Interviewer: The target is the arthropod translation initiation factor eIF1: MSAGIQNLKTFDPFADAIRGDEQGVQDGLIHVRIQQRNGRKTLTTVQGISDDYDKKKIVRACKKEFACNGTVVEHPEYGEVMQLQGDQRNNICQFLTRIGIAKPEQLKVHGF

The starting binder is a nanobody: EVQLVESGGGLVQAGGSLRLSCVASGITLEGSANAWYRQPPGNERDWVATIYKDLKLYADSVKGRFTVSRDNAKNTLYLQMNSLEPEDTATYYCWDQRSQIWGQGTLVTVSS

A model of the two together, with the target as the first chain:
Amino acid sequence: MSAGIQNLKTFDPFADAIRGDEQGVQDGLIHVRIQQRNGRKTLTTVQGISDDYDKKKIVRACKKEFACNGTVVEHPEYGEVMQLQGDQRNNICQFLTRIGIAKPEQLKVHGF
Amino acid sequence: EVQLVESGGGLVQAGGSLRLSCVASGITLEGSANAWYRQPPGNERDWVATIYKDLKLYADSVKGRFTVSRDNAKNTLYLQMNSLEPEDTATYYCWDQRSQIWGQGTLVTVSS
């Protein structure tokens, strides 16, 4: 076991997230998850959007469209991950499909 | 009949500018997401830019040089291309998300 992996687990909001996480393998899919951290409200995370897209602009549009808070966080393994307040799984899947960033078959929604 | 018709392509020297137009017929662009793609000779079609409401996204290779816009009254999508480089040589296509229709393409050739 590599000693360097322990820091990923302690920084990874997905490690304590909902079931259905399949090891974070780069499979060409966009993973949409919800999680609850230490009794906090639900967060929706979106992992796997291509680096070609400006995720900060996407989050800004999502905040307006869904009337929620949101940010982009850097994950050591997954790169930039979008975080949205609340259960935005359906909203974000519809949004990403609408703007052409994702086809429906590219989206994997966890926790249903 | 629904269609998208691109125009404004041509031969331009490196460092020059072109403005591409995409006129929609039989469909309305307002409220939809629209994008420009390009296909360099002998290569796959690459994403260039997307517009949805006030959201504008650009591929890294064109960021700062290209601007996407839409005139809803004219039902026309635009791509302003500045500081053109030989690597921008391609057939440029417009796309409408709601109808899933592509245009026929307009050729842009950038000479050194």

Where do they meet?

Designer: On a largely helical surface of the target. Its I58, A61, F95 and I99 offer nonpolar contact, alongside charged K57, K64, E65 and R98 and loop residues such as D52 and Y53. The nanobody mainly uses CDR2, helped by CDR1, CDR3 and the framework. Numbering is sequential along each chain, with no antibody scheme. Every structure and outcome here is computed, and none has been checked by experiment.

Interviewer: I'm tempted to drop the variant with K53R and Q97N. Would I miss a better binder?

Designer: Yes, keep it; it is predicted to bind better and becomes the reference. In CDR2, arginine preserves lysine's salt bridge to target E65. In CDR3, glutamine rested against target R98, whereas the shorter asparagine hydrogen-bonds to the backbone of target T97 and R98. Those bonds plausibly help, though this pair cannot apportion the credit.

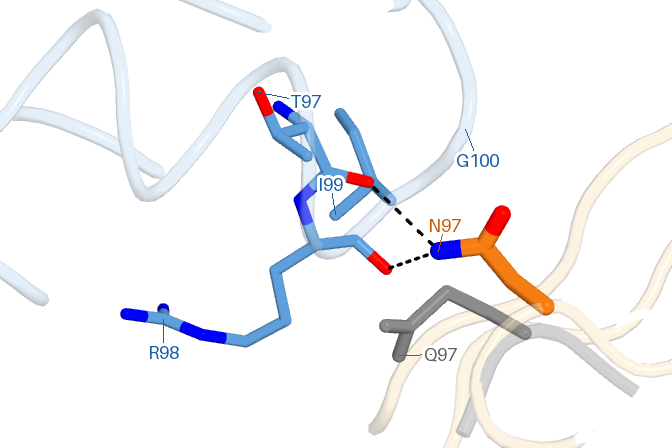
Q97N near target T97, R98 and I99, with the old side chain gray, the new one orange and target residues blue. Each close-up shows one of several predicted models, with close polar atoms joined by dashes; only those that persist from model to model count as bonds in the text.

Interviewer: Do D54W and L55F make it bind better?

Designer: No, predicted binding is far worse, with no reliable placement on the target. In CDR2, D54 forms a salt bridge with target K64, and L55 nestles against target K57 and A61. Tryptophan removes the charge and both replacements add bulk, so either could be responsible.

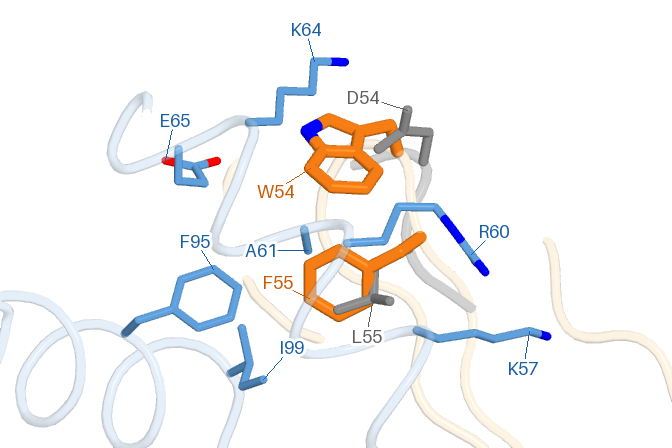
D54W and L55F, overlaid on the reference pose, near target K57, A61 and K64.

Interviewer: Does R53K with L55A make a weaker binder?

Designer: Yes, much weaker in the prediction, and its position becomes uncertain. Lysine reached target E65 in the starting design, so I suspect the alanine, which has little side chain to lay against target K57 and A61.

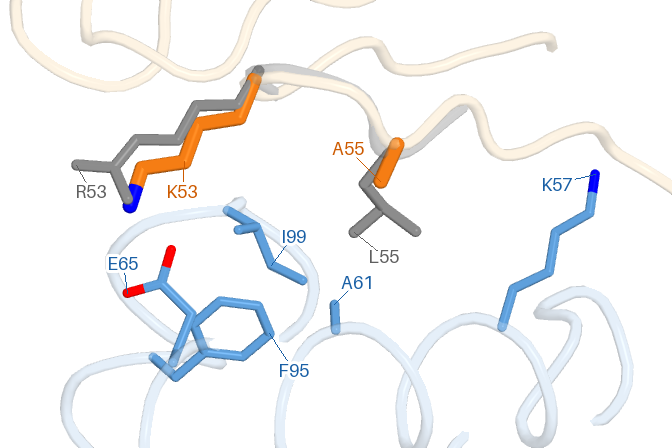
R53K and L55A, overlaid on the reference pose, near target K57, A61 and E65.

Interviewer: With L57R and N97L, does the binder become less sticky?

Designer: Yes, it is modelled as far less sticky, without a convincing pose. Binder L57, in CDR2, lies against target K57 and I58, where arginine would bring like charges together. Leucine at binder position 97 lacks an amide for the bonds to the target backbone. Either could hurt.

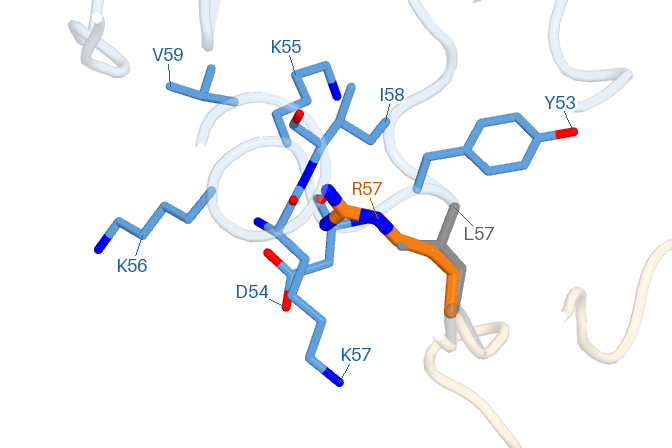
L57R, overlaid on the reference pose, near target D54, K57 and I58.

Interviewer: With G31Y and K56E, would you call it stronger or weaker?

Designer: Stronger, as predicted, and both replacements enter the reference. The contacts don't explain why. Position 31, in CDR1, has no lasting target contact before or after, and position 56, in CDR2, keeps its backbone hydrogen bond to target K57. Glutamate may suit this lysine-rich surface better, but that is an inference.

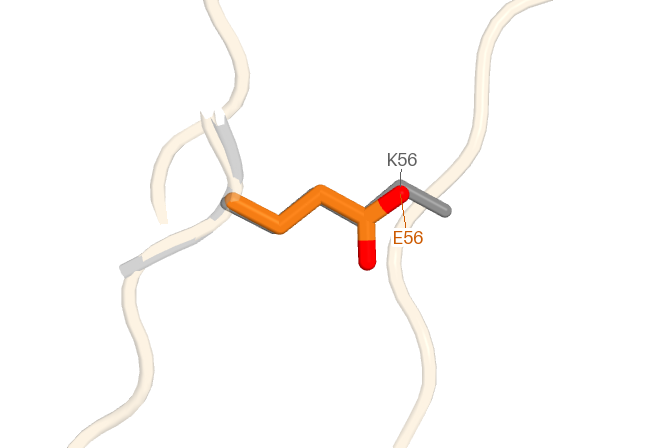
K56E, with no target residue close enough to be drawn.

Interviewer: Would dropping Y52S with R53L mean missing a better binder?

Designer: No, drop it; predicted binding declines sharply and no dependable pose remains. Binder Y52, in CDR2, spreads its ring against target F95, R98 and I99, which little serine could hardly cover. Leucine also gives up the charge that pairs with target E65.

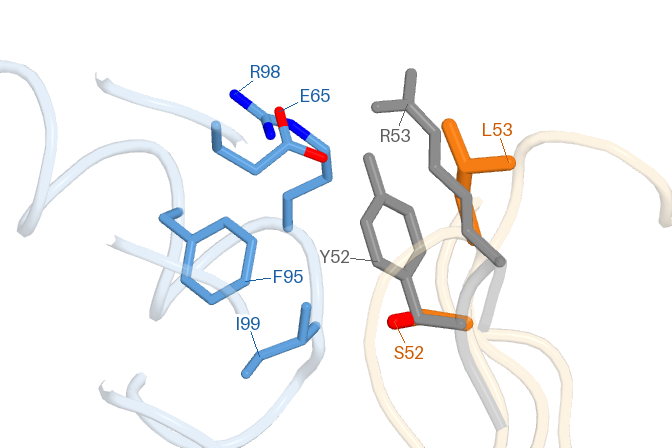
Y52S and R53L, overlaid on the reference pose, near target E65, F95, R98 and I99.

Interviewer: Does T50I improve binding?

Designer: No, it is predicted to bind worse. This CDR2 threonine only grazes target I99. Isoleucine also brushes target Y53 and I101, but all its contacts stay marginal. Reaching more nonpolar neighbors evidently isn't enough, and the contacts leave the decline unexplained.

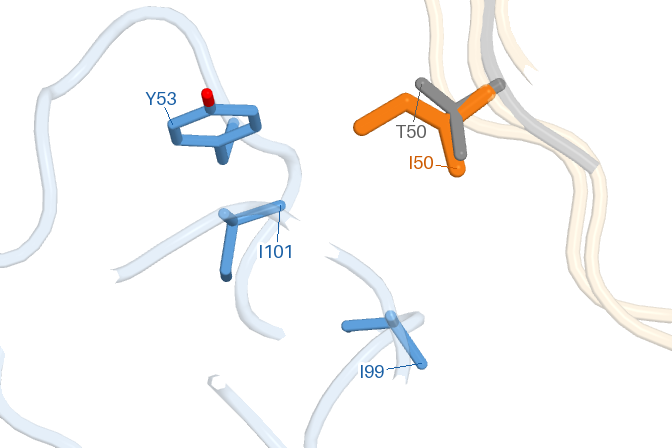
T50I near target Y53, I99 and I101.

Interviewer: I wonder whether L55Y weakens the binder.

Designer: Yes, greatly, by the prediction, leaving no trustworthy pose. This replacement stands alone, so position 55 itself matters. Leucine fits against the helix at target K57 and A61, and I infer that a broad, rigid ring cannot reproduce that fit.

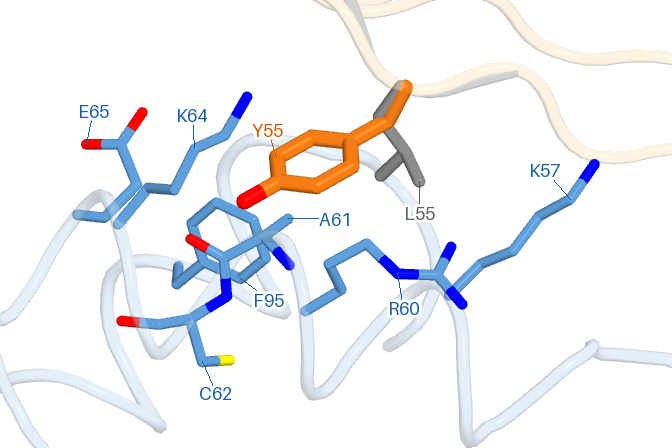
L55Y, overlaid on the reference pose, near target K57, A61 and K64.

Interviewer: Does L57V leave it less sticky?

Designer: Yes, far less in the model, which cannot place it reliably. Valine is still nonpolar, but it is shorter and branches nearer the backbone. Meeting target I58 and the hydrocarbon stretch of target K57 seems to take leucine's shape as well as its greasiness.

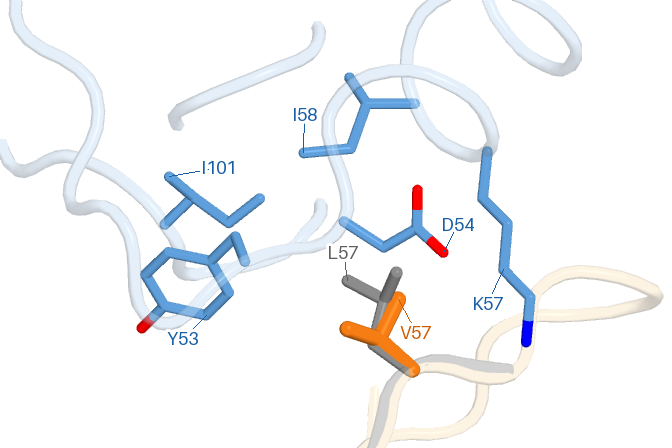
L57V, overlaid on the reference pose, near target Y53, K57 and I58.

Interviewer: And R53K with L55F, stronger or weaker?

Designer: Much weaker, computationally, with the pose in doubt. Lysine could still pair with target E65, so suspicion falls on phenylalanine replacing the leucine beside target K57 and A61. That agrees with the tyrosine result, though it isn't isolated here.

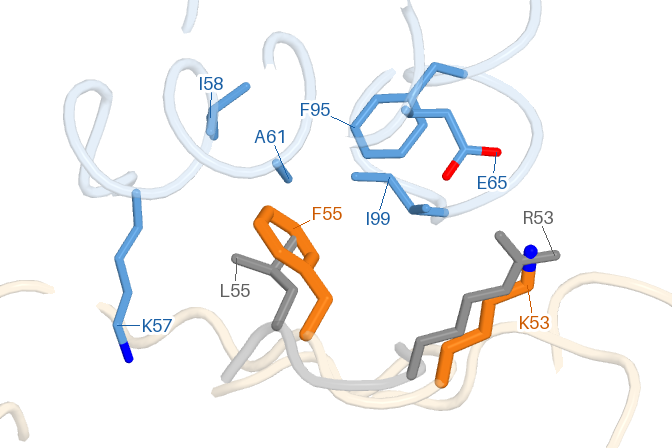
R53K and L55F near target K57, A61 and E65.

Interviewer: I'm inclined to leave out A33K with L55A. Would I lose a better binder?

Designer: No, leave it out; expected binding falls steeply, and no clear pose emerges. Binder A33, in CDR1, sits against target I99, an awkward neighbor for a long, charged lysine. Shrinking L55 also removes nonpolar surface facing target K57 and A61, so the causes cannot be separated.

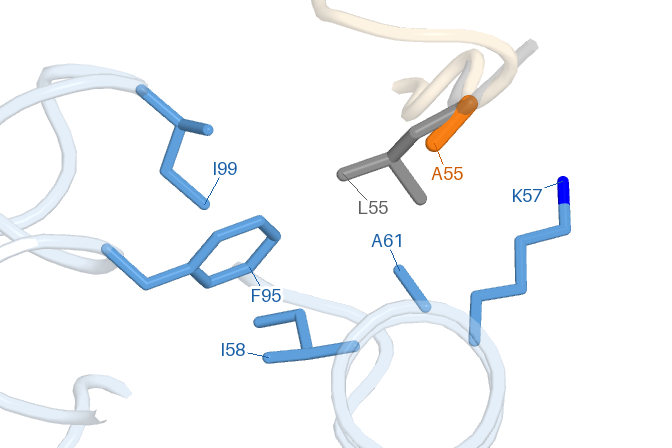
L55A, overlaid on the reference pose, near target K57, I58 and A61.

Interviewer: Do Y52F and R53Y raise binding?

Designer: No, predicted binding is far worse and the placement unreliable. Phenylalanine keeps a ring for target F95, R98 and I99, losing only the hydroxyl. Tyrosine at 53 cannot form the salt bridge to target E65. That looks the larger disruption, but the hydroxyl may count too.

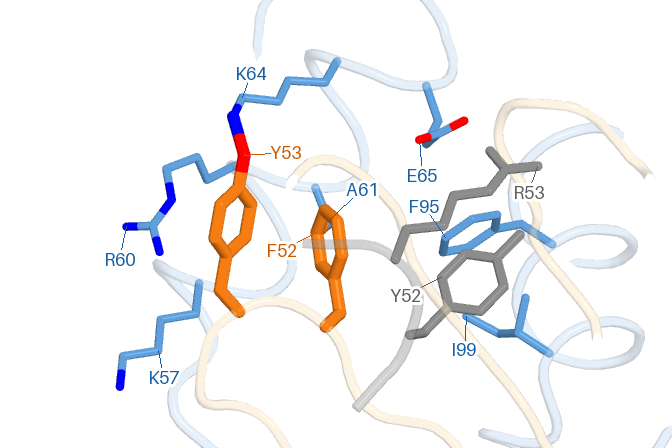
Y52F and R53Y near target E65, F95 and I99.

Interviewer: Can you tell me whether S99A makes it weaker?

Designer: Not weaker; it is predicted to be stronger, and it becomes the reference. Neither serine nor alanine at this CDR3 position keeps a steady hold on the target, so contacts offer no explanation. An effect on the loop's own shape is possible.

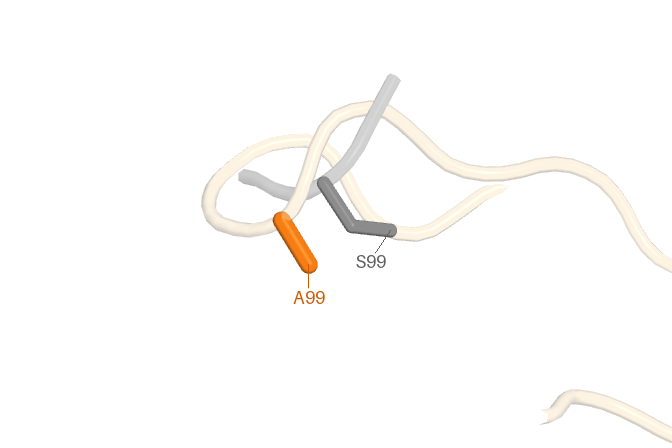
S99A, with no target residue close enough to be drawn.

Interviewer: With E56Y and N97T, does it lose stickiness?

Designer: Yes, a great deal in the prediction, along with any credible pose. Binder position 56 bonds to target K57 through a backbone contact, which tyrosine could in principle retain, though the negative charge goes. Threonine is polar, but may not reach the backbone of target T97 and R98 as asparagine does.

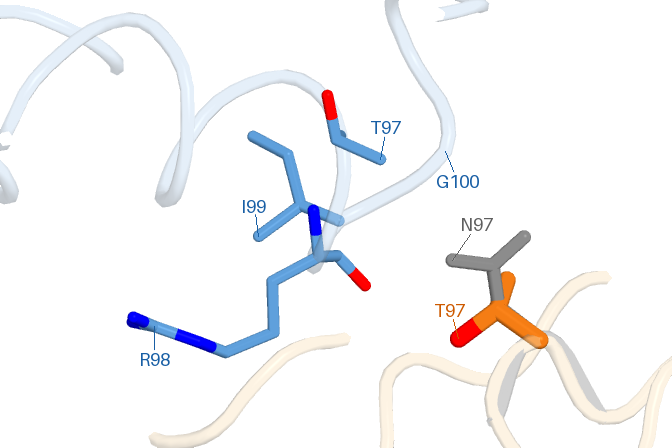
N97T, overlaid on the reference pose, near target T97, R98 and G100.

Interviewer: Would you call L55E stronger or weaker?

Designer: Far weaker, as modelled, with no settled pose. Glutamate might seem a natural partner for target K57, but leucine also covers nonpolar target A61, where burying a charge would be costly. With the smaller and aromatic replacements, this suggests the spot needs both leucine's shape and its nonpolar character.

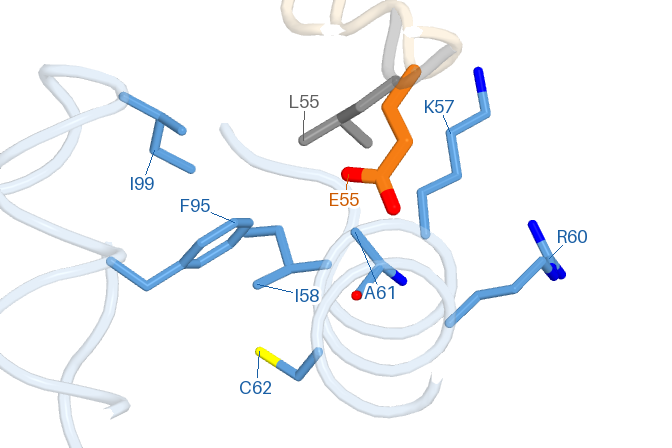
L55E, overlaid on the reference pose, near target K57, I58 and A61.

Interviewer: If I drop N97Q, am I missing a better binder?

Designer: No, drop it; predicted binding declines heavily and the pose becomes uncertain. Glutamine has the same amide on a chain longer by a carbon, which probably misplaces it for the backbone of target T97 and R98. This reversal supports asparagine's contribution, though the contacts don't explain why the starting design could hold a pose with glutamine.

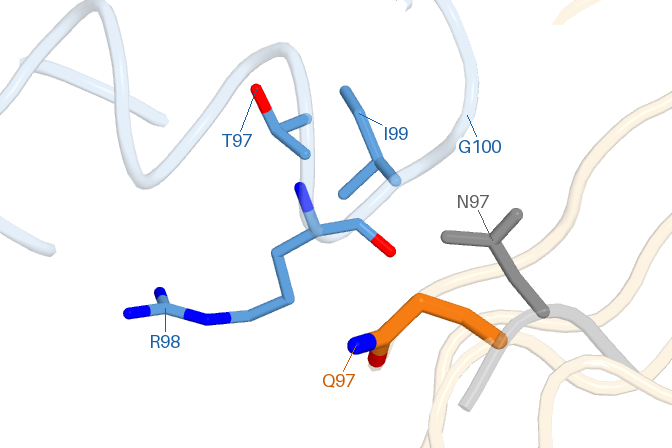
N97Q near target T97, R98 and G100.

Interviewer: Do D54Y and N97Y make it bind better?

Designer: No, it is computed to bind far worse, without a reliable pose. Bulky rings replace both the carboxylate that pairs with target K64 and the amide that bonds to the backbone of target T97 and R98. Either loss could account for it.

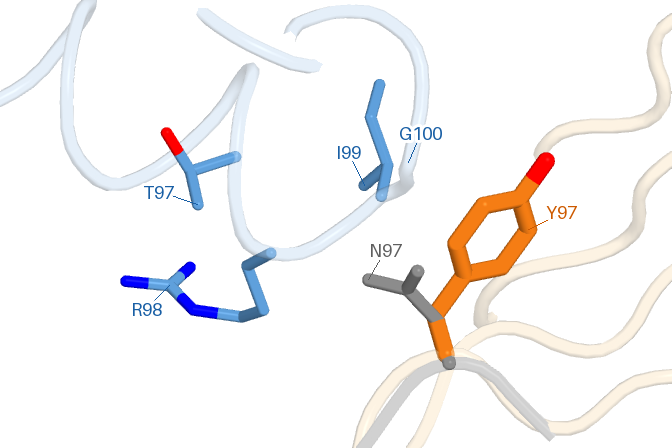
N97Y, overlaid on the reference pose, near target T97, R98 and G100.

Interviewer: Which design comes out best overall?

Designer: The reference carrying G31Y, K53R, K56E, Q97N and S99A. It is predicted to bind far better than the start, with moderate confidence in its interface.

Its sequence is: EVQLVESGGGLVQAGGSLRLSCVASGITLEYSANAWYRQPPGNERDWVATIYRDLELYADSVKGRFTVSRDNAKNTLYLQMNSLEPEDTATYYCWDNRAQIWGQGTLVTVSS

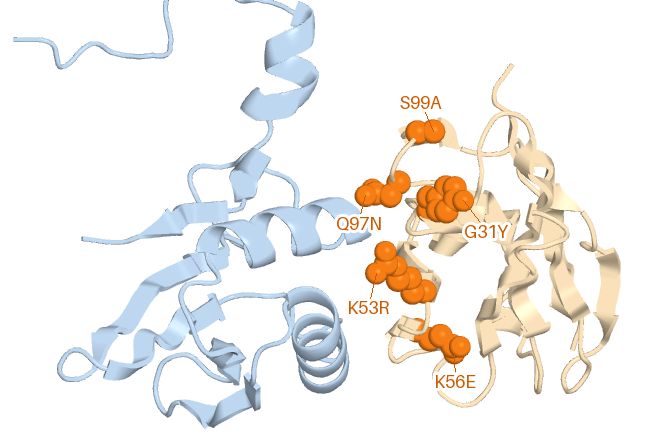
The whole final complex, with the target pale blue, the binder pale orange and side chains that differ from the start as orange spheres.

Interviewer: So what does this target want from a binder?

Designer: The predictions favor closely fitted nonpolar contacts flanked by polar ones. The clearest preferences are binder L55 against target K57 and A61, binder L57 against target K57 and I58, and binder N97 bonding to the backbone of target T97 and R98.

The favored design also has an aromatic Y52 against target F95, R98 and I99, a small A33 against target I99, and framework W47 against target D52 and Y53. Its positive R53 meets target E65, its negative D54 meets target K64, and its E56 makes a backbone hydrogen bond to target K57. None of these is changed alone, so their individual importance is less certain. Binder A99, and Y31 together with E56, are favored for reasons the contacts don't reveal.

The predictions argue against rings or a negative charge at binder position 55, probably against shrinking it too, and against isoleucine at 50 or giving up either salt bridge. Even conservative replacements deserve caution: valine for L57 and glutamine for N97 each sharply reduce predicted binding.